# A minibinder against a Micromonospora winged helix protein

The target was a winged helix DNA-binding domain-containing protein from Micromonospora.

Target sequence: MSALHPTPARLGLLGEVAQGRVFRDAAGADYVSGGRRVSAQLAEMERARWVALPDGQGLRTWQITHLGTAHRMIRILNYGTHAVAEIGPDDTPEVIGEARRRSETGRGSWWVQVGQGEAVCRTGSAALAELRRRAADLVAAQLAEAVTT

Starting binder: MRRRMTAAALERFMRRIRKQRRKFRRRRPKHGPYPPNSPRARRQRKKDFGDWDEIVEDLQEAVRRKAA

A model of the two together, with the target as the first chain:
Amino acid sequence: MSALHPTPARLGLLGEVAQGRVFRDAAGADYVSGGRRVSAQLAEMERARWVALPDGQGLRTWQITHLGTAHRMIRILNYGTHAVAEIGPDDTPEVIGEARRRSETGRGSWWVQVGQGEAVCRTGSAALAELRRRAADLVAAQLAEAVTT
Amino acid sequence: MRRRMTAAALERFMRRIRKQRRKFRRRRPKHGPYPPNSPRARRQRKKDFGDWDEIVEDLQEAVRRKAA
Repeated sequence: MSALHPTPARLGLLGEVAQGRVFRDAAGADYVSGGRRVSAQLAEMERARWVALPDGQGLRTWQITHLGTAHRMIRILNYGTHAVAEIGPDDTPEVIGEARRRSETGRGSWWVQVGQGEAVCRTGSAALAELRRRAADLVAAQLAEAVTT
Repeated sequence: MRRRMTAAALERFMRRIRKQRRKFRRRRPKHGPYPPNSPRARRQRKKDFGDWDEIVEDLQEAVRRKAA
């Protein structure tokens, strides 16, 4: 696993960031509105580029990035030897990627496909991580293109 | 400075996503896969993932807050 995993706790905090409820005060403390301290969680999310803290003085508000938004939007449906990456409303989802174990006969290597890109991974765990990474990168790129005006 | 997810931007985004879906489907293996509306798929979507409408609302609300 080479990328930050979007656990429910991390996605929850990412949602608070998206809502403008996560701050750094002048003393350097990071907290969610209501007082919960979150500096360790934000540091790892910042390293992963899910969030960013704008330059400034005094009270600063953490911002979600396009990559963070992409991680909120993507769902990975795992069926065991096959998984898909979906985005969009539950009743009309768009499948944008797939991870699939290649064969039961040989080694347990996996295909991953997102858009036109493909990869081979040695394990299911690596394939799921690669599926999410590629899907998130693709979605973030499309968000950036869509908001340019 | 300004990053905007207007209704028009969301429509452009989804159009681009559908284009990527078409490219993916063209290359999809013949033997697959689980239907997107199956009970199993629906159960997995209910796990601790954010709701699409909530995510979109957060994006649009953030734009309004910054514009003010």

Every structure and outcome described here came from computational prediction, and none was measured in an experiment.

## The binder's first and third helices

Step 1 made the mutation D58E in the starting binder, which served as the template, and the ranking was essentially unchanged. In helix 3, D58 had rested against target Q19 and formed a salt bridge with target R72. Glutamate kept both contacts and added a hydrogen bond to Q19. Either acid apparently could reach the arginine, and the template kept its aspartate.

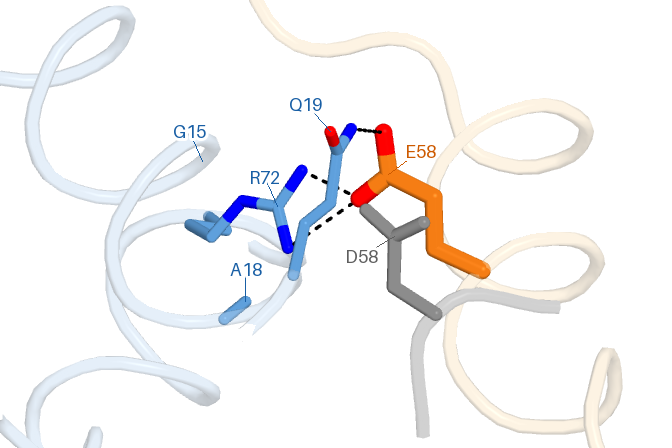
D58E near target Q19 and R72, with the old side chain in gray, the new one in orange and target residues in blue. Here and below, any dashes link polar atoms that lie close in one sampled model; only those that persist from model to model count as bonds in the text.

In step 2, I17E was strongly disfavored by the calculation. In helix 1, I17 had packed against target I87, E94 and Q142, whereas the variant could not be placed with confidence. A carboxylate here would probably lose water while facing both a hydrocarbon side chain and another acid.

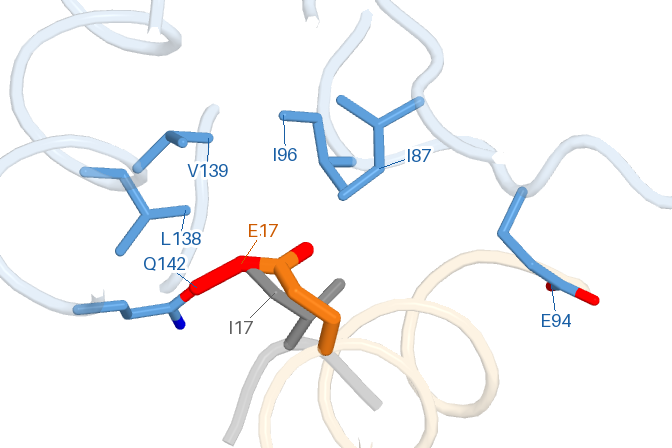
I17E with target I87, E94 and Q142.

Step 3 combined R21H+Q44M+D58I, which ranked lower than the template. Binder R21 had paired with target E94, binder Q44 had hydrogen-bonded to the backbone of target N78, and binder D58 had paired with target R72. The replacements were less suited to those polar roles, but no reliable complex emerged, and the loss could not be assigned to any one mutation.

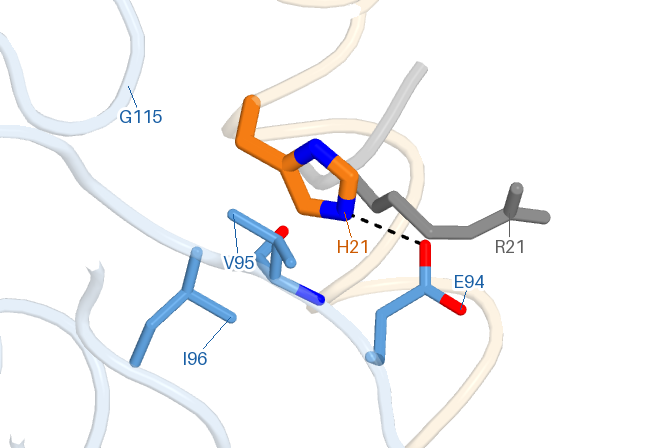
R21H with target E94, V95 and I96.

Step 4 introduced I55W, and predicted affinity was far lower. I55, in helix 3, had lain against target R72 and M73. The modelled placement of the variant was uncertain, though an indole ring may simply have been too large for a space that suited isoleucine.

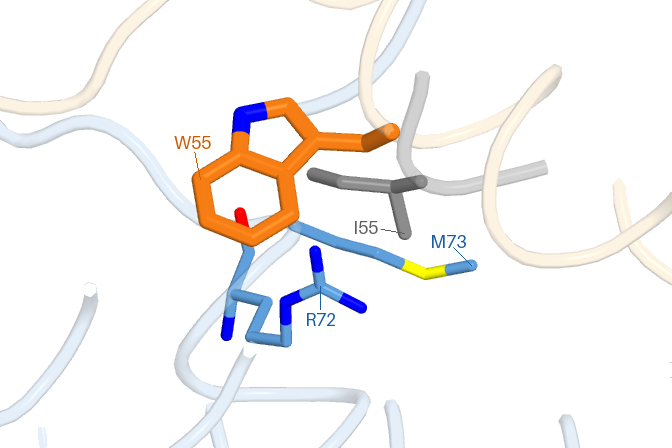
I55W with target R72 and M73.

## The N-terminus and the approach to helix 3

In step 5, R2A+R4D+F49P ranked higher and became the template. Binder position 2 went from no stable contact to a faint one with target I64, and position 4 grazed target V147 both before and after. In the loop leading to helix 3, F49 had packed on target R75, while P49 lay against target P8. Binder M5, R12 and R16 also gained packing with target L143, T149 and A146, respectively. Proline may have steadied the loop, or the reduced positive charge may have helped, but no variant separated these effects.

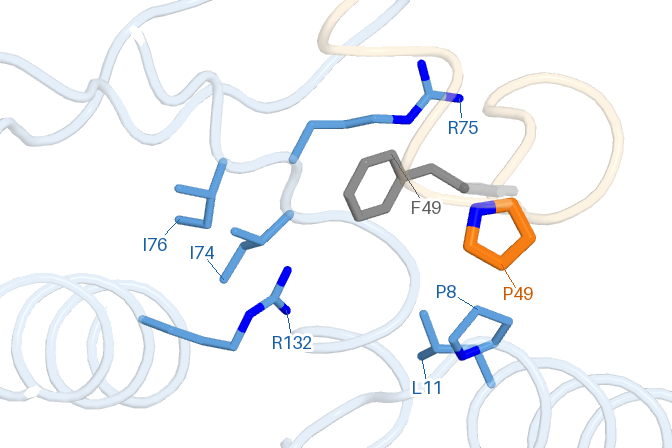
F49P with target P8 and R75.

Step 6 tried G50S, with no appreciable predicted effect, so glycine stayed. In the same loop, G50 had formed a backbone hydrogen bond to target R75. Serine preserved it, packed on R75 and added hydrogen bonds to the backbone of target R72 and M73. A small side chain evidently fitted, although its extra contacts brought no net advantage.

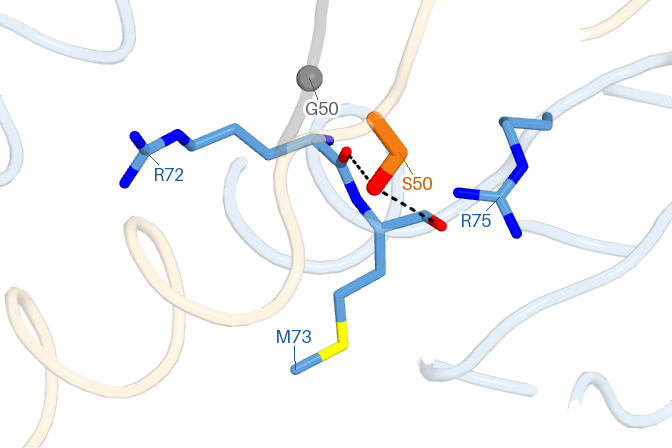
G50S with target R72, M73 and R75.

In step 7, I55N was computed to be highly unfavorable. Asparagine still packed on target R72 and M73, as isoleucine had, and it hydrogen-bonded to R72 as well. Elsewhere, binder M5 lost target L143 and V147. The new polar bonds probably could not replace a nonpolar surface against methionine. Together with the tryptophan result, this suggested that both size and hydrophobicity mattered at position 55.

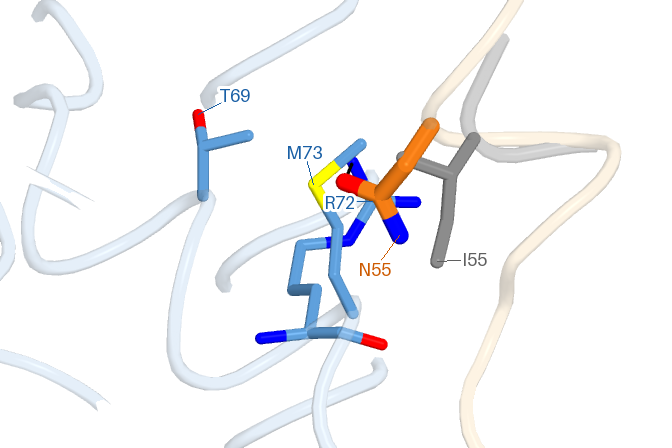
I55N with target T69, R72 and M73.

Step 8 made R3K, which ranked level with the template and was not retained. Near the binder's N-terminus, R3 had packed on target V147, whereas lysine only brushed V147 and T149. The charge was conserved, and this peripheral packing seemed to count for little.

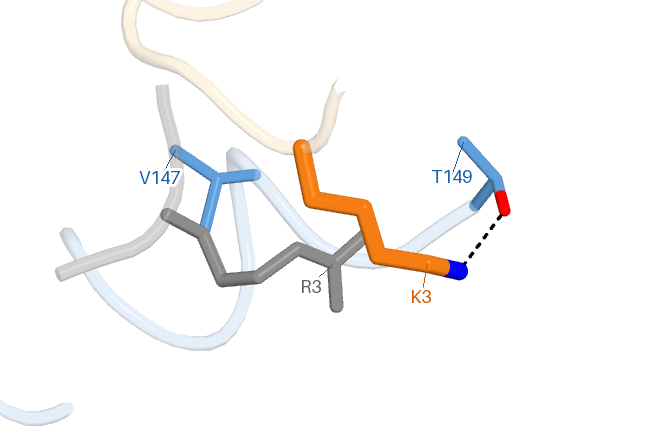
R3K with target V147 and T149, the old binder laid onto the new pose.

## Facing the target's helices

Step 9 combined D4N+F13Y+I55V, and the predicted effect was strongly negative. Binder D4 had hardly engaged the target, but F13 in helix 1 had nestled among target M73, I87, V139, Q142 and L143, and I55 had shared M73. The variant gave no trustworthy pose. A hydroxyl in that largely nonpolar pocket, or a shorter side chain at 55, could have been costly, but neither was tested alone.

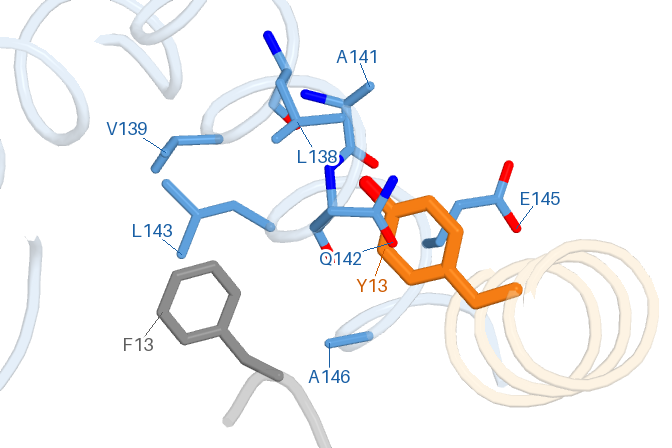
F13Y with target V139, Q142 and L143, the variant laid onto the earlier design's pose.

In step 10, L59I was disfavored by the calculation. In helix 3, L59 had packed on target T69, while isoleucine made only glancing contact with T69 and M73. The two side chains are isomers, so shape was the likely cause: branching nearer the backbone may have kept isoleucine from reaching the surface as well.

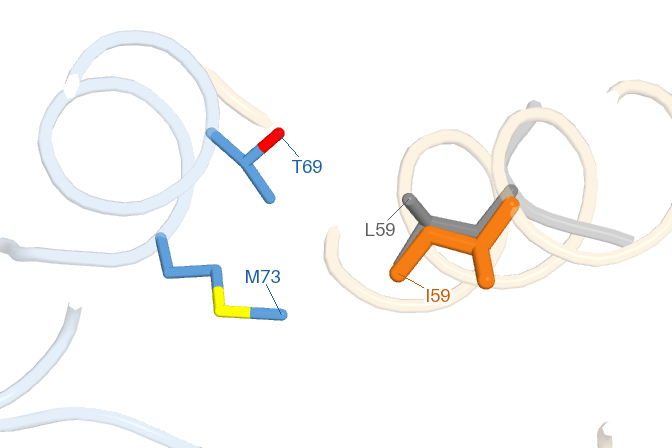
L59I with target T69 and M73.

Step 11 introduced F13P, which ranked far lower. Proline kept the contacts with target Q142 and L143 and added A146, but lost M73, I87 and V139, which the phenyl ring had reached. Binder M14 gained packing on target I87 and E94, evidently without making up the difference. Proline probably left the pocket underfilled and, lacking a backbone NH, may also have disturbed helix 1.

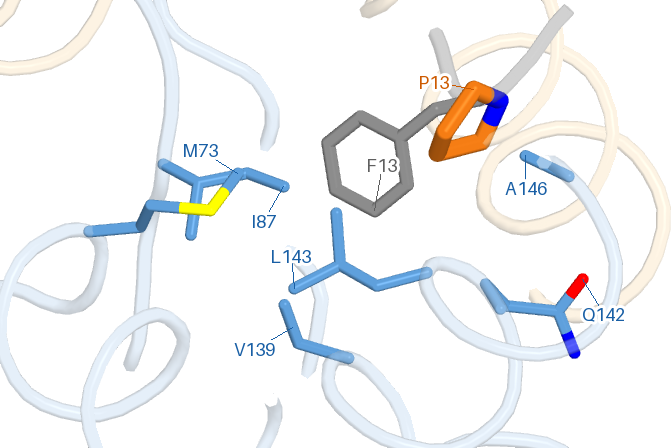
F13P with target M73, I87, V139, Q142, L143 and A146.

In step 12, R16H+A41E+E54Q was computed to be unfavorable. In helix 1, histidine kept R16's hydrogen bond to target Q142 but lost its packing on target E145 and A146. In helix 2, E41 hydrogen-bonded to target Y79, which alanine had scarcely reached. In helix 3, Q54 lost the hydrogen bond that E54 had made to target Q19. The losses plausibly outweighed the gain, though their separate shares were unknown.

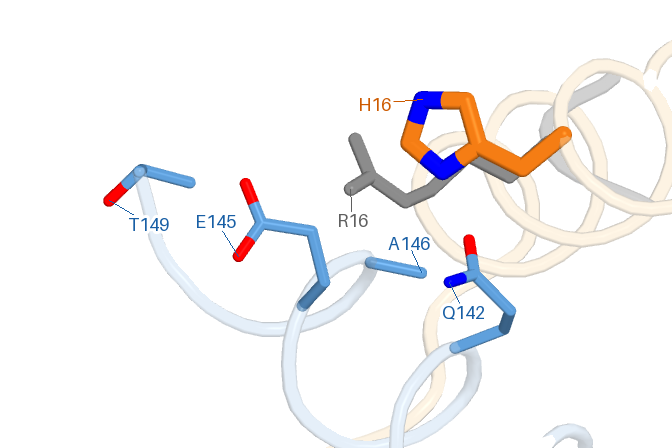
R16H with target Q142, E145 and A146.

Step 13 made E54N, and predicted affinity was much lower. The hydrogen bond to target Q19 disappeared, leaving asparagine in marginal contact with target R72. Binder Q44 and G50 also lost their hydrogen bonds to the backbone of target N78 and to target R75, respectively. Since glutamine had likewise failed to hold Q19, the carboxylate may have mattered in addition to length.

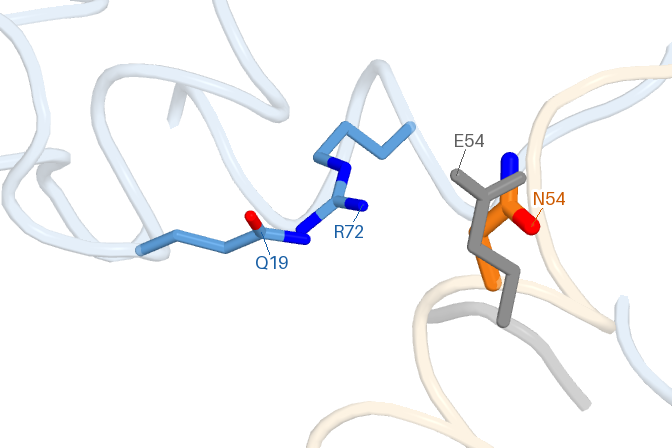
E54N with target Q19 and R72.

## The flanks near target E94 and R72

Step 14 combined M5F+R28L+L59A, which ranked lower. Binder F5 kept methionine's packing on target L143 and V147 and added M73. In the loop after helix 1, R28 had packed on target W111 and Q113 and paired with E118, whereas leucine lay along target V95 to E98. Binder F24 meanwhile lost target G97, E98 and Q113, and A59 made no lasting contact. The missing T69 packing echoed step 10, but these mutations were not assessed individually here.

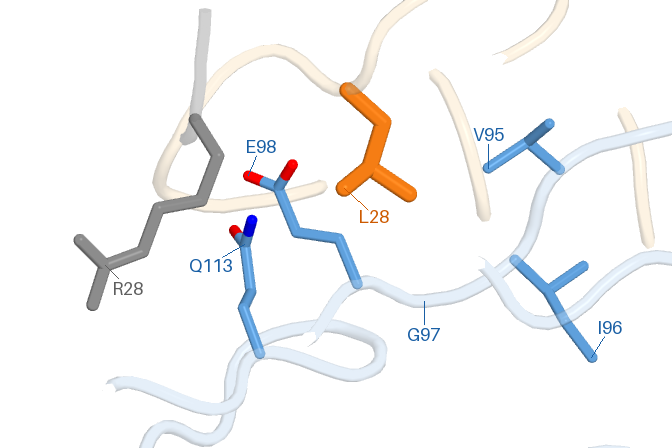
R28L with target V95, I96, G97 and E98, the old binder laid onto the new pose.

In step 15, D58S had a negative predicted effect. Serine hydrogen-bonded to target R72 but gave up aspartate's salt bridge and its packing on target Q19. Because glutamate had been tolerated, the lost charge was a likely explanation.

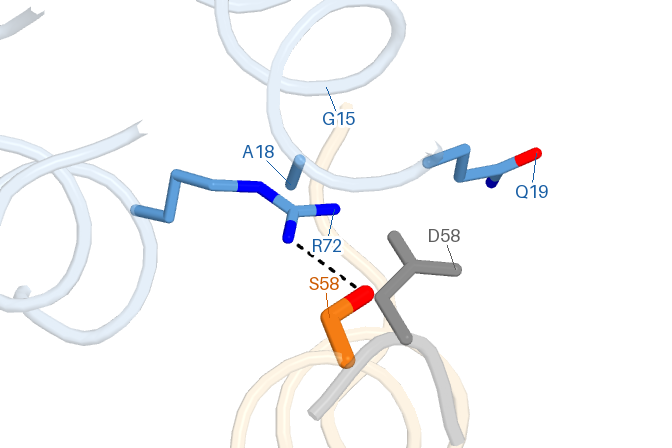
D58S with target Q19 and R72.

Step 16 tried R28A, and the calculation was indifferent, so the template kept arginine. Alanine gave up the salt bridge to target E118 and the packing on W111, and merely skimmed target E98 and Q113. This ion pair appeared dispensable, perhaps because it was exposed to water. The loss of arginine alone was thus unlikely to explain step 14.

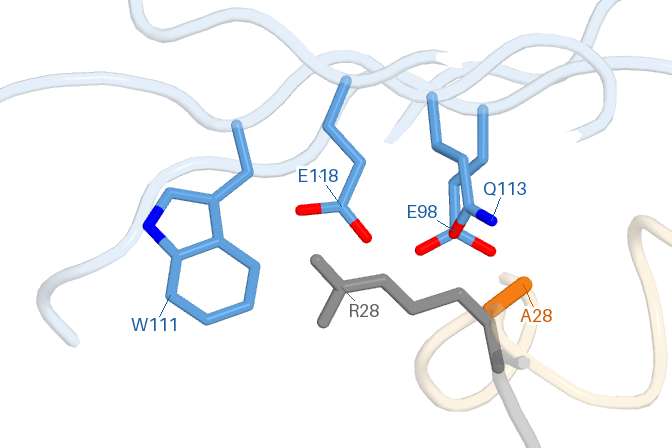
R28A with target E98, W111, Q113 and E118.

In step 17, D58L was heavily disfavored. Leucine lost target Q19 and kept only a tenuous contact with target R72. The series at this position suggested an order of preference for facing that arginine: an acid first, then a neutral hydrogen-bonding group, then a hydrocarbon.

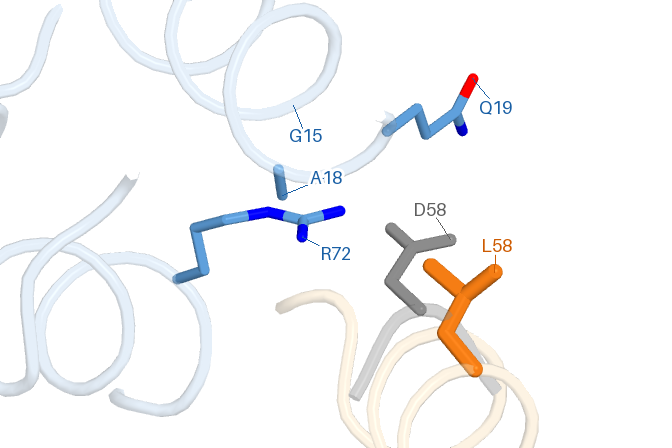
D58L with target Q19 and R72.

Step 18 introduced R21S, which was favored by the calculation and became the template. In helix 1, R21 had packed on target E94 and V95 and formed a salt bridge with E94. Serine instead hydrogen-bonded to E94 and to the backbone of V95, and binder I17 gained packing on target I87. At the N-terminus, binder M1 and R3 picked up target H66 and Q63, respectively. A short hydroxyl side chain may have let the helix settle more snugly against this strand. Histidine had been tried here only alongside other mutations, so it offered no clean comparison.

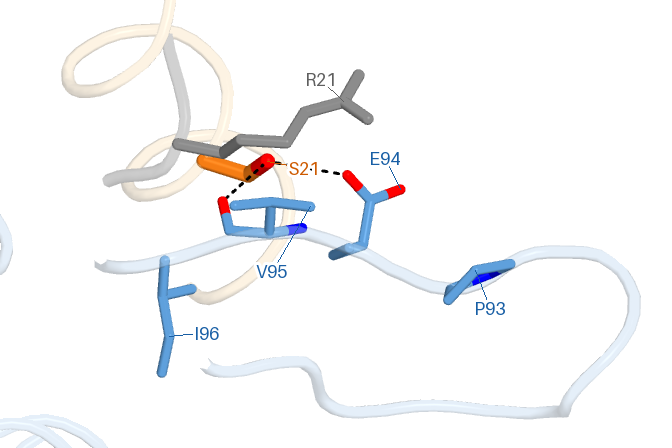
R21S with target E94 and V95.

## The interface as a whole

The best design carried R2A+R4D+R21S+F49P. It ranked far higher than the starting binder, and its interface was predicted with confidence.

Final binder: MARDMTAAALERFMRRIRKQSRKFRRRRPKHGPYPPNSPRARRQRKKDPGDWDEIVEDLQEAVRRKAA

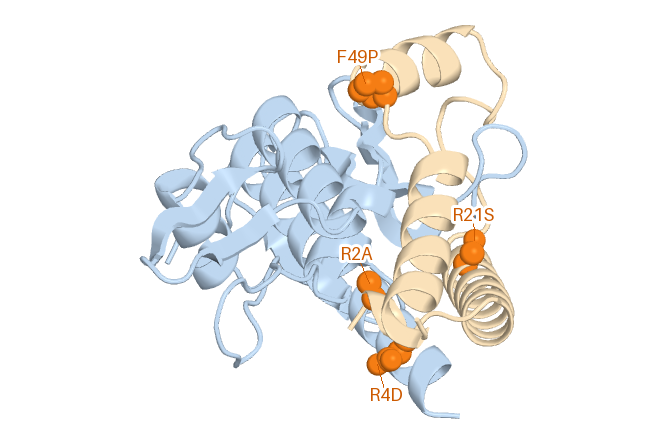
The whole final complex, with the target in pale blue, the binder in pale orange and the side chains that differ from the start as orange spheres.

The predictions favored a closely fitted nonpolar center: binder F13 in the pocket formed by target M73, I87, V139 and L143, I17 against target I87, I55 against target M73, and L59 on target T69. Binder F24 and W52 extended this packing in the model but were never varied. Around the center, the preferred partners were an acid at binder position 58 for target R72, glutamate at 54 near target Q19, and serine at 21 for target E94 and the V95 backbone. A2, D4 and P49 were favored as a group, while positions 3, 28 and 50 tolerated the substitutions tried singly.

The changes to avoid, according to the predictions, were proline at 13, an acid at 17, a bulky or polar residue at 55, altered branching at 59, and loss of the carboxylate at 54 or 58. Added hydrogen bonds did not compensate for a poorer nonpolar fit, and each salt bridge had to be judged in its own setting.